# A nanobody against a MazZ domain: fitting a mixed surface

How does a binder grip a surface where acidic, basic and greasy side chains lie side by side? Burying the nonpolar groups risks cutting their charged neighbours off from water without supplying a partner. Our target, a dATP/dGTP diphosphohydrolase MazZ domain-containing protein, poses this problem across two helical stretches and the loop between them. All structures and binding effects here are computed rather than measured, and they may be mistaken.

Target sequence: MLNLAPIFEASKLSYPIPNRSIGNVMLQLSSETGEMCDWINRPWRQKEEFEGECADVINCVVDALWLHFRNRHKDDAHVLDDEISMMVTRALNEQIMVKTQKWKDAVNANV

Starting nanobody: EVQLVESGGGVVQPGGSLRLSCVASRIDISYLIIAWYRQTPGNQRDWLATIDTDNSTRYADSVKGRFTVSRDNAKNTVYLQMNSLRPEDTALYYCRDLNHDYWGQGTLVTVSS

A model of the two together, with the target as the first chain:
Amino acid sequence: MLNLAPIFEASKLSYPIPNRSIGNVMLQLSSETGEMCDWINRPWRQKEEFEGECADVINCVVDALWLHFRNRHKDDAHVLDDEISMMVTRALNEQIMVKTQKWKDAVNANV
Amino acid sequence: EVQLVESGGGVVQPGGSLRLSCVASRIDISYLIIAWYRQTPGNQRDWLATIDTDNSTRYADSVKGRFTVSRDNAKNTVYLQMNSLRPEDTALYYCRDLNHDYWGQGTLVTVSS
Repeated sequence: MLNLAPIFEASKLSYPIPNRSIGNVMLQLSSETGEMCDWINRPWRQKEEFEGECADVINCVVDALWLHFRNRHKDDAHVLDDEISMMVTRALNEQIMVKTQKWKDAVNANV
Repeated sequence: EVQLVESGGGVVQPGGSLRLSCVASRIDISYLIIAWYRQTPGNQRDWLATIDTDNSTRYADSVKGRFTVSRDNAKNTVYLQMNSLRPEDTALYYCRDLNHDYWGQGTLVTVSS
């Protein structure tokens, strides 16, 4: 079972920082995605396990989604950060189920 | 297609009680964070209470001790039990799905002699 709680804790600590935006997180995601690809494409640059590069990408994706939901509720001061984290977890699980079903359907159609 | 429908509003005397219902359709309320709000004419909607998926609850200071939010997943319904009602509780009451930002239509509560 994947534990997202450490990512949410980091997102909550980082959110009050001025000038931190979903755009900045997306730029970091682009950099982390490149490092993950380089693990495969440039193995002489490997400085850590592939799992570590994957975790960096996942951290950015989850952080971006957390900011998306926090910003949705930017005028809702009564909505707690932990409630935002629950919304993110639920939304991501729902979308993963939808997207993986589409993927399975596509594979089955090509068999 | 997803809808929240509030009901149970009406006219009640000061000190009285009412129970409001928020019934969801085409969505499973057991996975949602539901909040109650109220609005008086010319004012913004005020947050009153929230019930999380684990049934933990939080209340605004103005209603703490008088209002109770609860969930019945078998009926796909969230309730707001309002006790010790006061004239200042007169308002249009809304439930809201915080996960998807859906609002109900509202139910009117009038507290007057």

Numbering runs sequentially along each chain, not by an antibody scheme. Every residue named from 69 to 94 is the target's, and all others are the binder's.

At the outset, the binder's Tyr31 lies against Arg90, and Ile33 covers Glu83, Met86 and Met87. Framework residues Tyr37 and Trp47 meet His78 in the target's loop, while Arg58 and Arg96 pair with Glu83 and Asp76. In CDR3, Leu98 and Asn99 reach His73 and Arg72. Each mutant is made from, and compared with, the baseline: the best design so far.

## The target's loop and Glu83

What happens with Arg58→Leu and Asn99→Met? Predicted binding is sharply reduced. In CDR2, Arg58 forms a salt bridge with Glu83, hydrogen-bonds to the His78 backbone and rests against Leu80, and leucine can supply only the nonpolar part. Asn99 bonds to Arg72 through backbone. The mutant has no reliable pose, so its new contacts are unknown.

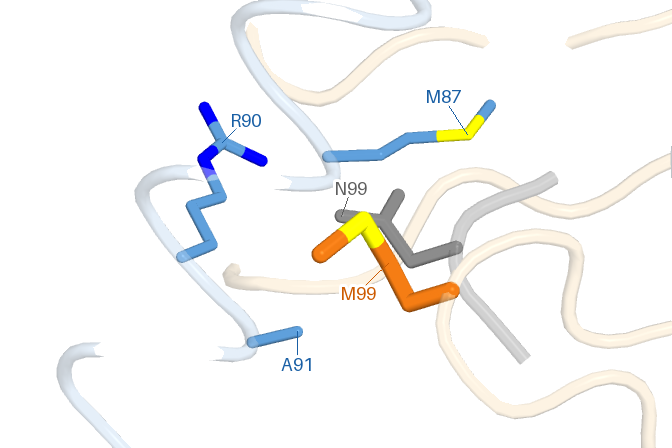
Asn99→Met near Met87, Arg90 and Ala91, with the old side chain gray, the new one orange and the target's residues blue. Each close-up shows one of several predicted models, with close polar atoms joined by dashes; the description keeps to bonds found in a majority of the models.

How about Tyr31→Phe, Ile33→Leu, Thr53→Asp and Arg58→Lys? The modelled interface deteriorates. Phe31 still leans on Arg90, and Asp53 only grazes the target. Lys58 keeps arginine's polar contacts but loses Leu80, while Leu33 loses Met87. Thinner nonpolar packing is a plausible cause: similar chemistry does not guarantee the same shape.

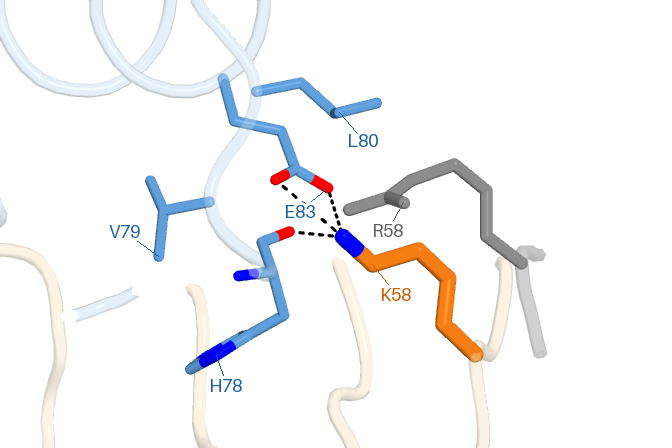
Arg58→Lys beside the target's His78, Val79, Leu80 and Glu83.

What do Tyr31→Met, Ile33→Arg, Thr50→Asn and Arg58→Gly do together? They are predicted to destabilize the complex severely, and no dependable pose emerges. Glycine removes the side chain that paired with Glu83, and Arg33 brings charge to a position that faced methionines. Either could matter, as could the other edits.

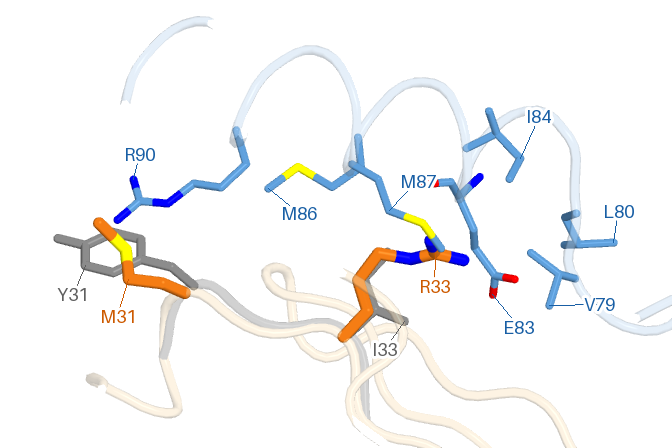
Ile33→Arg and Tyr31→Met, overlaid on the baseline pose, near the target's Glu83, Met86, Met87 and Arg90.

Suppose we try Thr50→Arg and His100→Arg? The pair is expected to hurt. Thr50 in CDR2 and His100 in CDR3 only skim Glu83 and Glu94, respectively. Arginine would complement those charges, but without a trustworthy pose we cannot say that either reaches its partner.

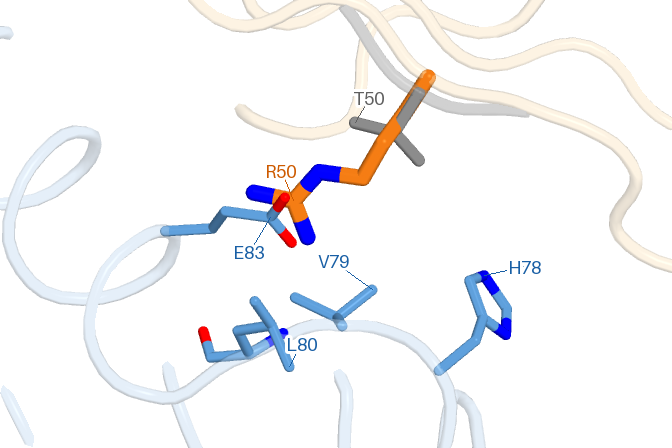
Thr50→Arg, overlaid on the baseline pose, near the target's His78, Leu80 and Glu83.

And Thr50→Met with Leu98→Gly? These edits are predicted to weaken binding greatly, leaving the pose uncertain. Leu98 sits against His73 and Met87 and makes a backbone hydrogen bond to His73. Glycine offers no side chain to pack and loosens the loop, probably a bigger disturbance than replacing the marginal Thr50.

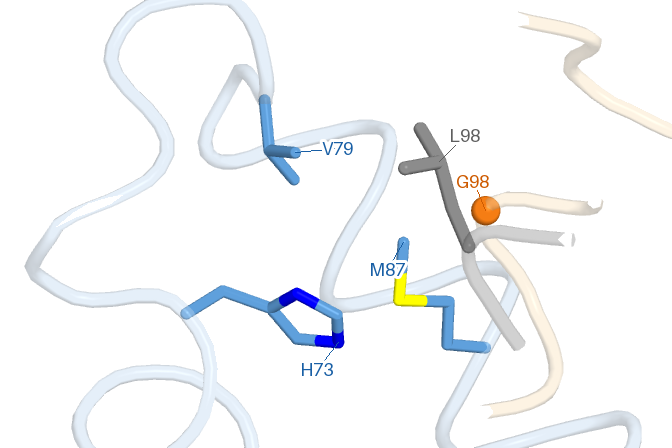
Leu98→Gly beside the target's His73, Val79 and Met87.

What if Thr50→Arg comes with Thr53→Met? Predicted binding is essentially unchanged. Arg50 now forms a salt bridge with Glu83 and packs and hydrogen-bonds with His78, while Met53 just brushes Arg90. Tyr37 gains a hydrogen bond to Asp76, and Tyr31 trades its packing on Arg90 for a backbone bond. But Ile33 slips off Glu83 and Met86, so gains and losses seem to cancel. The baseline stays.

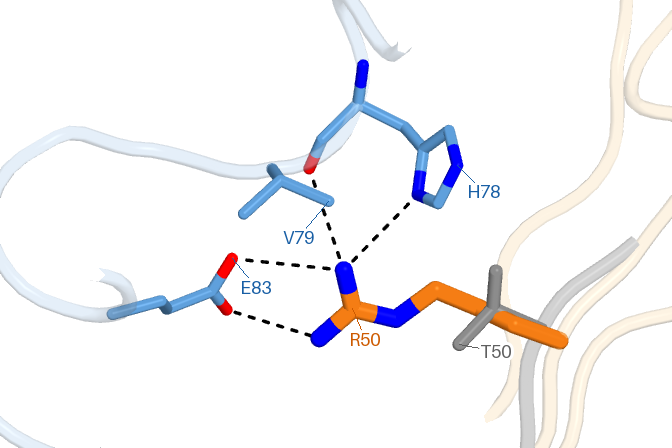
Thr50→Arg near the target's His78, Val79 and Glu83, with the old binder overlaid on the new pose.

## The CDR loops around Asp76 and Arg90

Where do Tyr31→Thr, Thr53→Asp, Arg96→Leu and Leu98→Gly lead? Predicted binding falls steeply, with no settled pose. The edits remove the ring lying on Arg90, the charge paired with Asp76 and the side chain covering His73 and Met87. We cannot divide the blame among them.

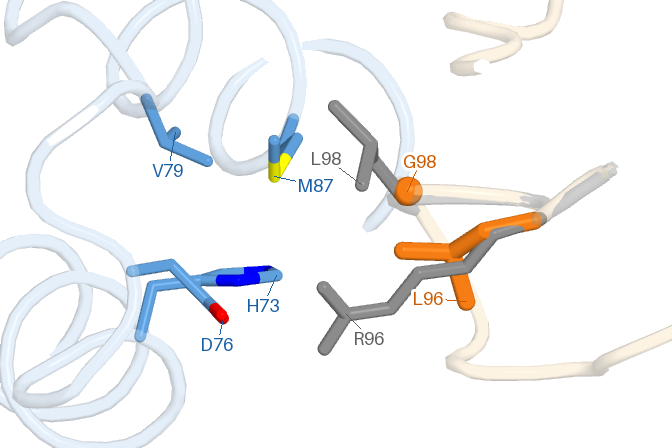
Leu98→Gly and Arg96→Leu, overlaid on the baseline pose, near the target's His73, Asp76 and Met87.

What about Tyr31→Arg, Thr50→Leu, Asp52→Pro and Arg96→Leu? The modelled interface fares about the same, and the baseline stands. The Asp76 salt bridge disappears, Arg31 scarcely reaches Arg90, and Tyr37 leaves His78. In exchange, Leu50 meets His78, and Pro52 lies against Glu83, where Asp52 had placed a like charge. Asp97 also pairs with Arg90, and Asn99 engages Met87. Losing Arg96 can apparently be offset.

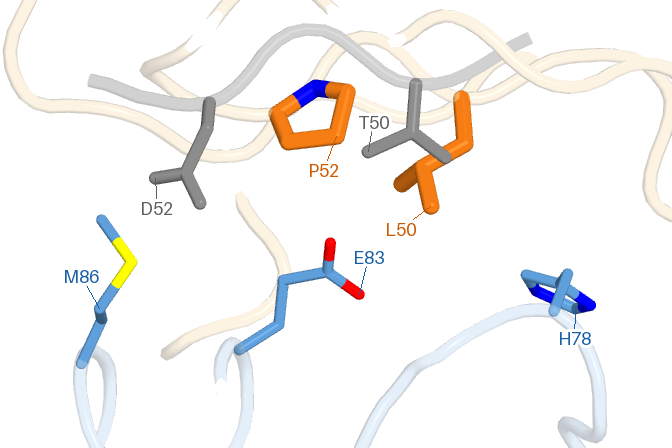
Asp52→Pro and Thr50→Leu beside the target's His78, Glu83 and Met86.

How does the design respond to Leu32→Asn and Ser56→Asn? The modelled interface improves, and this mutant becomes the baseline. Neither original residue has a lasting contact, nor does Asn56. In CDR1, however, Asn32 hydrogen-bonds to Arg90, whose guanidinium group suits an amide oxygen. Asp52 also settles against Met86, and its unfavourable approach to Glu83 disappears. Both effects may contribute, though neither edit is tested alone.

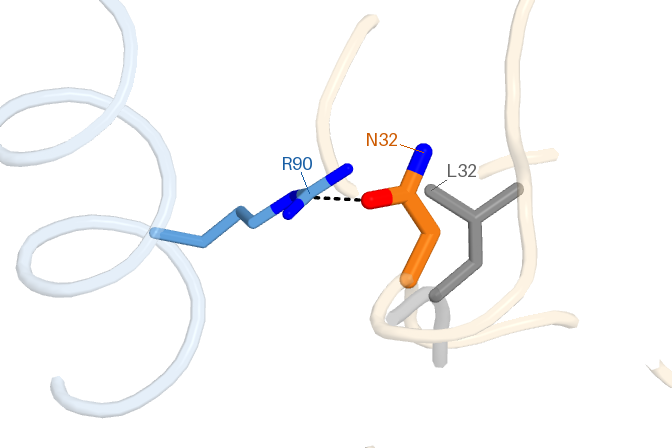
Leu32→Asn beside the target's Arg90.

Now what of Tyr31→Phe, Asp52→Ser, Asn99→Asp and His100→Arg? The set is predicted to weaken binding. Asp99 gains a salt bridge with Arg90 and contact with Met87, Arg100 pairs with Glu94, and Phe31 makes a backbone bond to Arg90. Yet Asn32 loses its bond to Arg90, and Ser52 hardly reaches Met86. Exposed salt bridges compete with water and may not repay those losses.

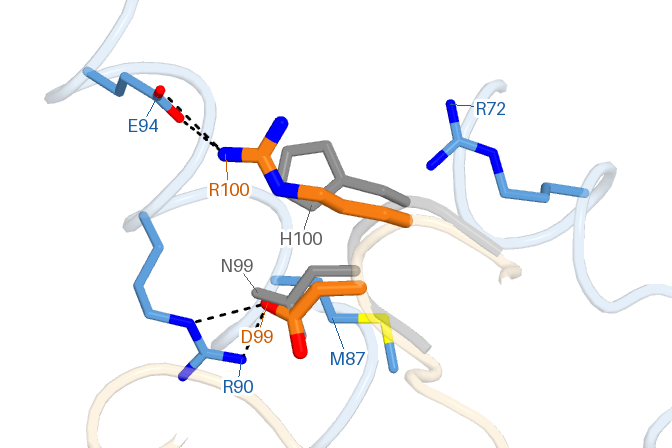
Asn99→Asp and His100→Arg near the target's Arg72, Met87, Arg90 and Glu94.

What follows from Arg58→His and Arg96→Tyr? They are expected to hurt badly, and the pose becomes unreliable. The arginines pair with Glu83 and Asp76. Histidine is shorter and mostly neutral, and tyrosine is uncharged, so both acids probably lose their partners at once.

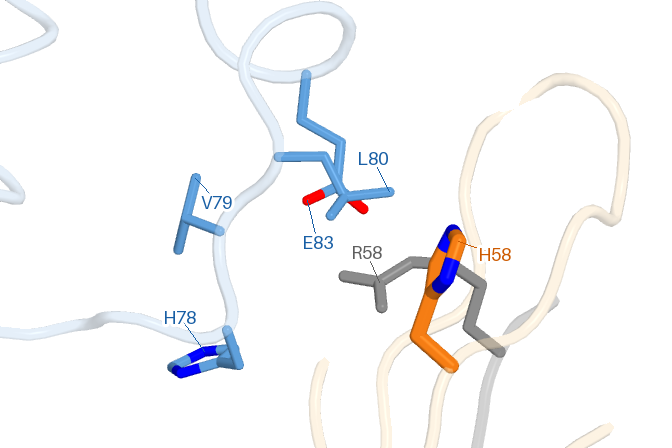
Arg58→His beside the target's His78, Leu80 and Glu83.

## The face around His73, Met86 and Met87

How do Asp28→Asn, Ile33→Phe, Asp52→Ile and Leu98→Ile fare? The modelled interface deteriorates markedly. Phe33 and Ile52 keep their predecessors' partners, while Asn28 loses a faint contact with Arg90. Ile98 holds Met87 but gives up His73, backbone bond included, perhaps because it branches closer to the main chain. Tyr31 gains a backbone bond to Arg90 as Asn32 loses its own hold there.

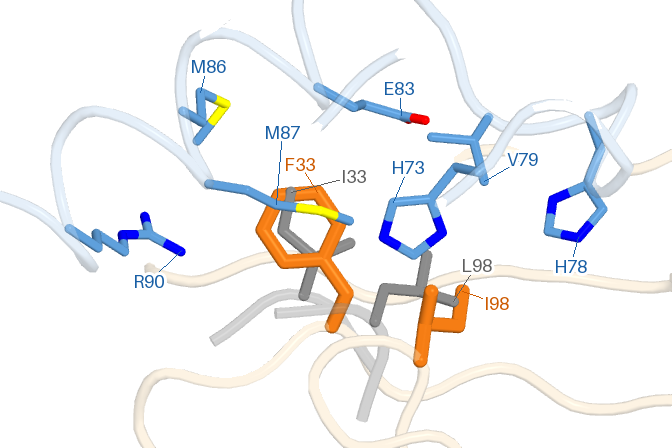
Ile33→Phe and Leu98→Ile near the target's His73, Glu83, Met86 and Met87.

What happens with Tyr31→Phe, Arg58→Lys, Arg96→Lys and Leu98→Tyr? A large loss of binding is predicted, with no credible pose to inspect. Lysines preserve the charges facing Glu83 and Asp76 but lack arginine's broad hydrogen-bonding tip. Tyrosine may also fit poorly where leucine met His73 and Met87.

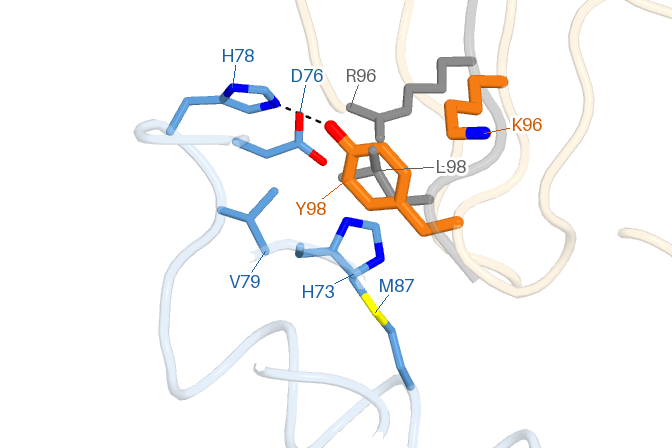
Leu98→Tyr and Arg96→Lys near the target's His73, Asp76 and Met87.

And if we combine Thr50→Ala with Leu98→Gly? The pair is predicted to destabilize the complex strongly, and the pose is again unresolved. Thr50 has little contact to lose. Since Gly98 fares this way alongside different residues at position 50, the lost leucine packing is the likelier cause.

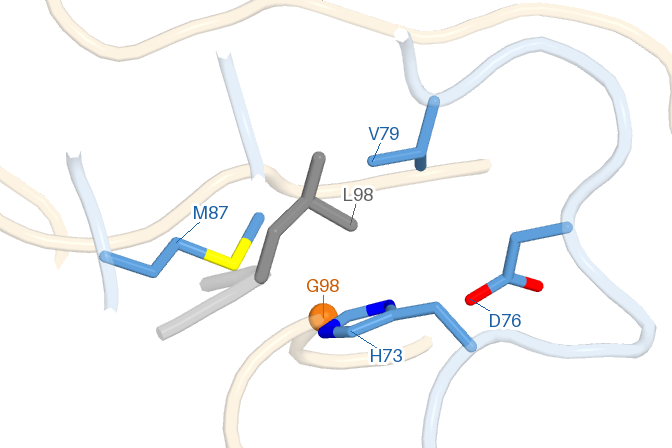
Leu98→Gly near the target's His73, Asp76, Val79 and Met87.

What do we get from Asp52→Glu, Arg58→Gln, Arg96→Thr and Leu98→Gly? Predicted binding is greatly reduced, and the binder finds no clear placement. The positive partners of Glu83 and Asp76 go, as does the leucine against His73 and Met87. A longer acid at position 52 might also repel Glu83.

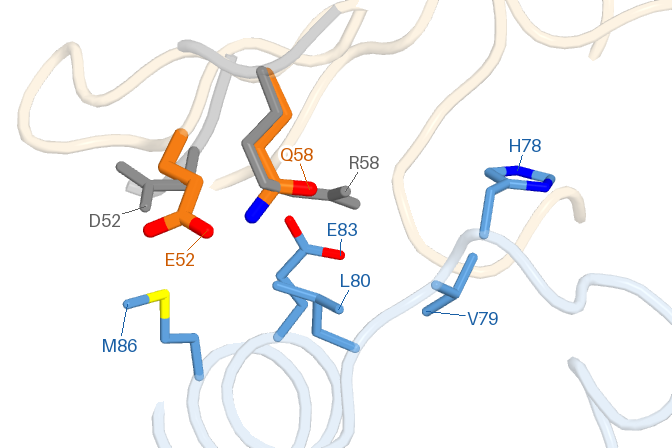
Arg58→Gln and Asp52→Glu, overlaid on the baseline pose, near the target's His78, Leu80, Glu83 and Met86.

What is the effect of Ile33→Trp and Asp54→Glu? They are expected to hurt considerably. Trp33 touches Glu83, Met86 and Met87 just as isoleucine does, and Glu54 loses only a glancing contact with Met86. Nearby, though, Asn32 releases Arg90 and Asp52 leaves Met86. The bulky indole may be displacing its neighbours.

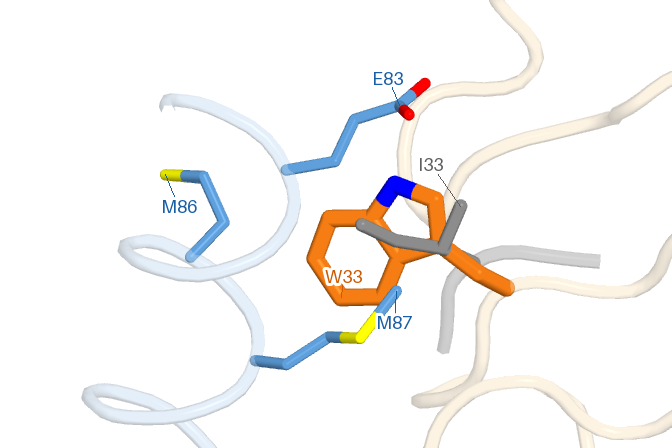
Ile33→Trp beside the target's Glu83, Met86 and Met87.

## CDR3 and the target's Asp76 and Glu94

Where do Thr50→Ile, Thr53→Ser, Asn99→Tyr and His100→Lys take us? They are predicted to strengthen binding, and this mutant becomes the baseline. Tyr99 keeps the backbone bond to Arg72, spreads across Phe69, Arg90, Ala91 and Glu94, and hydrogen-bonds to Glu94. A ring with a polar tip suits such a mixed patch. Lys100 adds a salt bridge with Glu94, Ile50 presses against Glu83, and Ser53 still only brushes Met86. Tyr99 shows the broadest gain in contact, but the credit belongs to the set.

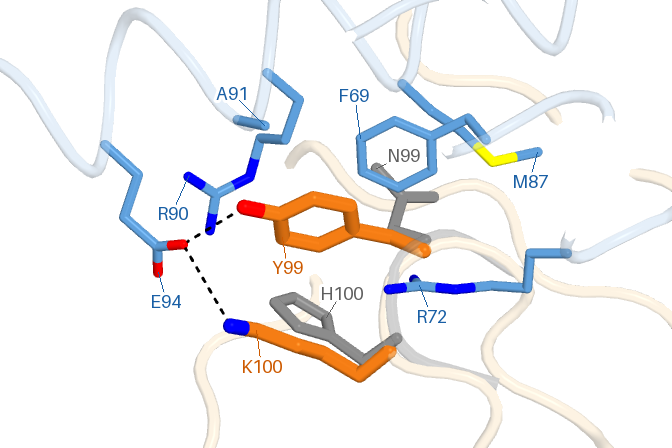
Asn99→Tyr and His100→Lys near the target's Phe69, Arg72, Arg90, Ala91 and Glu94.

How about Asp28→Leu with Arg96→Lys? The modelled interface deteriorates sharply. Lys96 only grazes Asp76, so the salt bridge goes, and a new contact between Asp101 and Arg72 does not appear to compensate. Leu28 skims Arg90 as aspartate does, though without the complementary charge. An earlier mutant tolerates losing Arg96 amid other gains, so the lost bridge may not explain everything.

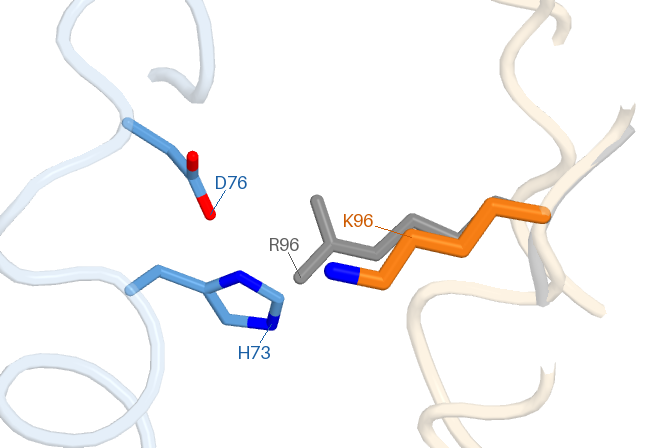
Arg96→Lys beside the target's His73 and Asp76.

What comes of Asp28→Gly, Ile33→Tyr, Arg58→Gly and Tyr99→Trp? The combination is predicted to weaken binding drastically, and no reliable pose remains. Gly58 cannot pair with Glu83, Tyr33 adds bulk over the methionines, and Trp99 lacks the hydroxyl that suits Glu94. Their separate effects are unknown.

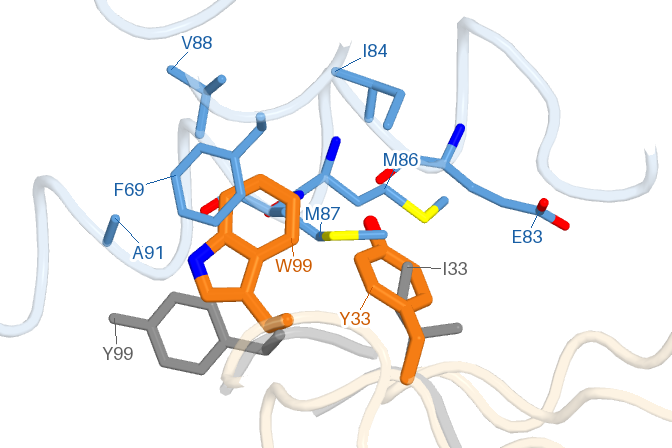
Tyr99→Trp and Ile33→Tyr, overlaid on the baseline pose, near the target's Phe69, Glu83, Met86, Met87 and Ala91.

## What the target asks of a binder

The best design carries Leu32→Asn, Thr50→Ile, Thr53→Ser, Ser56→Asn, Asn99→Tyr and His100→Lys. Its predicted binding is much better than the starting nanobody's, although the modelled interface is only moderately certain.

Best design: EVQLVESGGGVVQPGGSLRLSCVASRIDISYNIIAWYRQTPGNQRDWLAIIDSDNNTRYADSVKGRFTVSRDNAKNTVYLQMNSLRPEDTALYYCRDLYKDYWGQGTLVTVSS

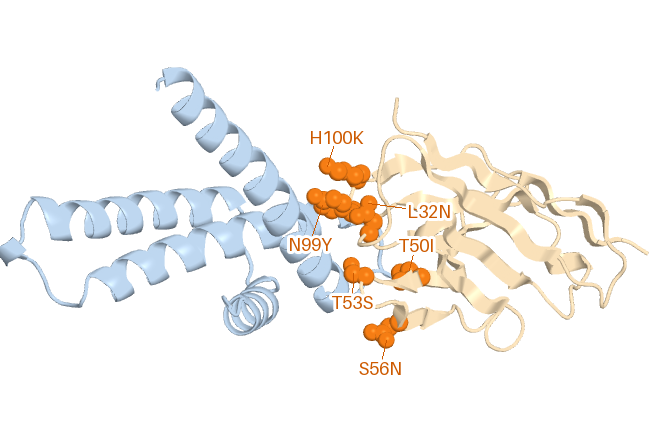
The whole final complex, with the target pale blue, the binder pale orange and the side chains that differ from the start as orange spheres.

The predictions favor medium-sized aliphatic side chains over the target's methionines: Ile33 on Met86 and Met87, and Leu98 on Met87 and His73. They favor arginine at binder positions 58 and 96, facing Glu83 and Asp76, with Tyr37 and Trp47 retained against His78. Around this core, the preferred design has an amide at 32 for Arg90, Ile50 against Glu83, Asp52 against Met86, tyrosine at 99 across the Phe69 and Glu94 patch, and lysine at 100 for Glu94.

The same predictions argue against aromatic bulk at 33, glycine at 98, any of the tested replacements for Arg58, and new salt bridges that come at the expense of existing contacts. Because the edits come in groups, these preferences are inferences from recurring patterns.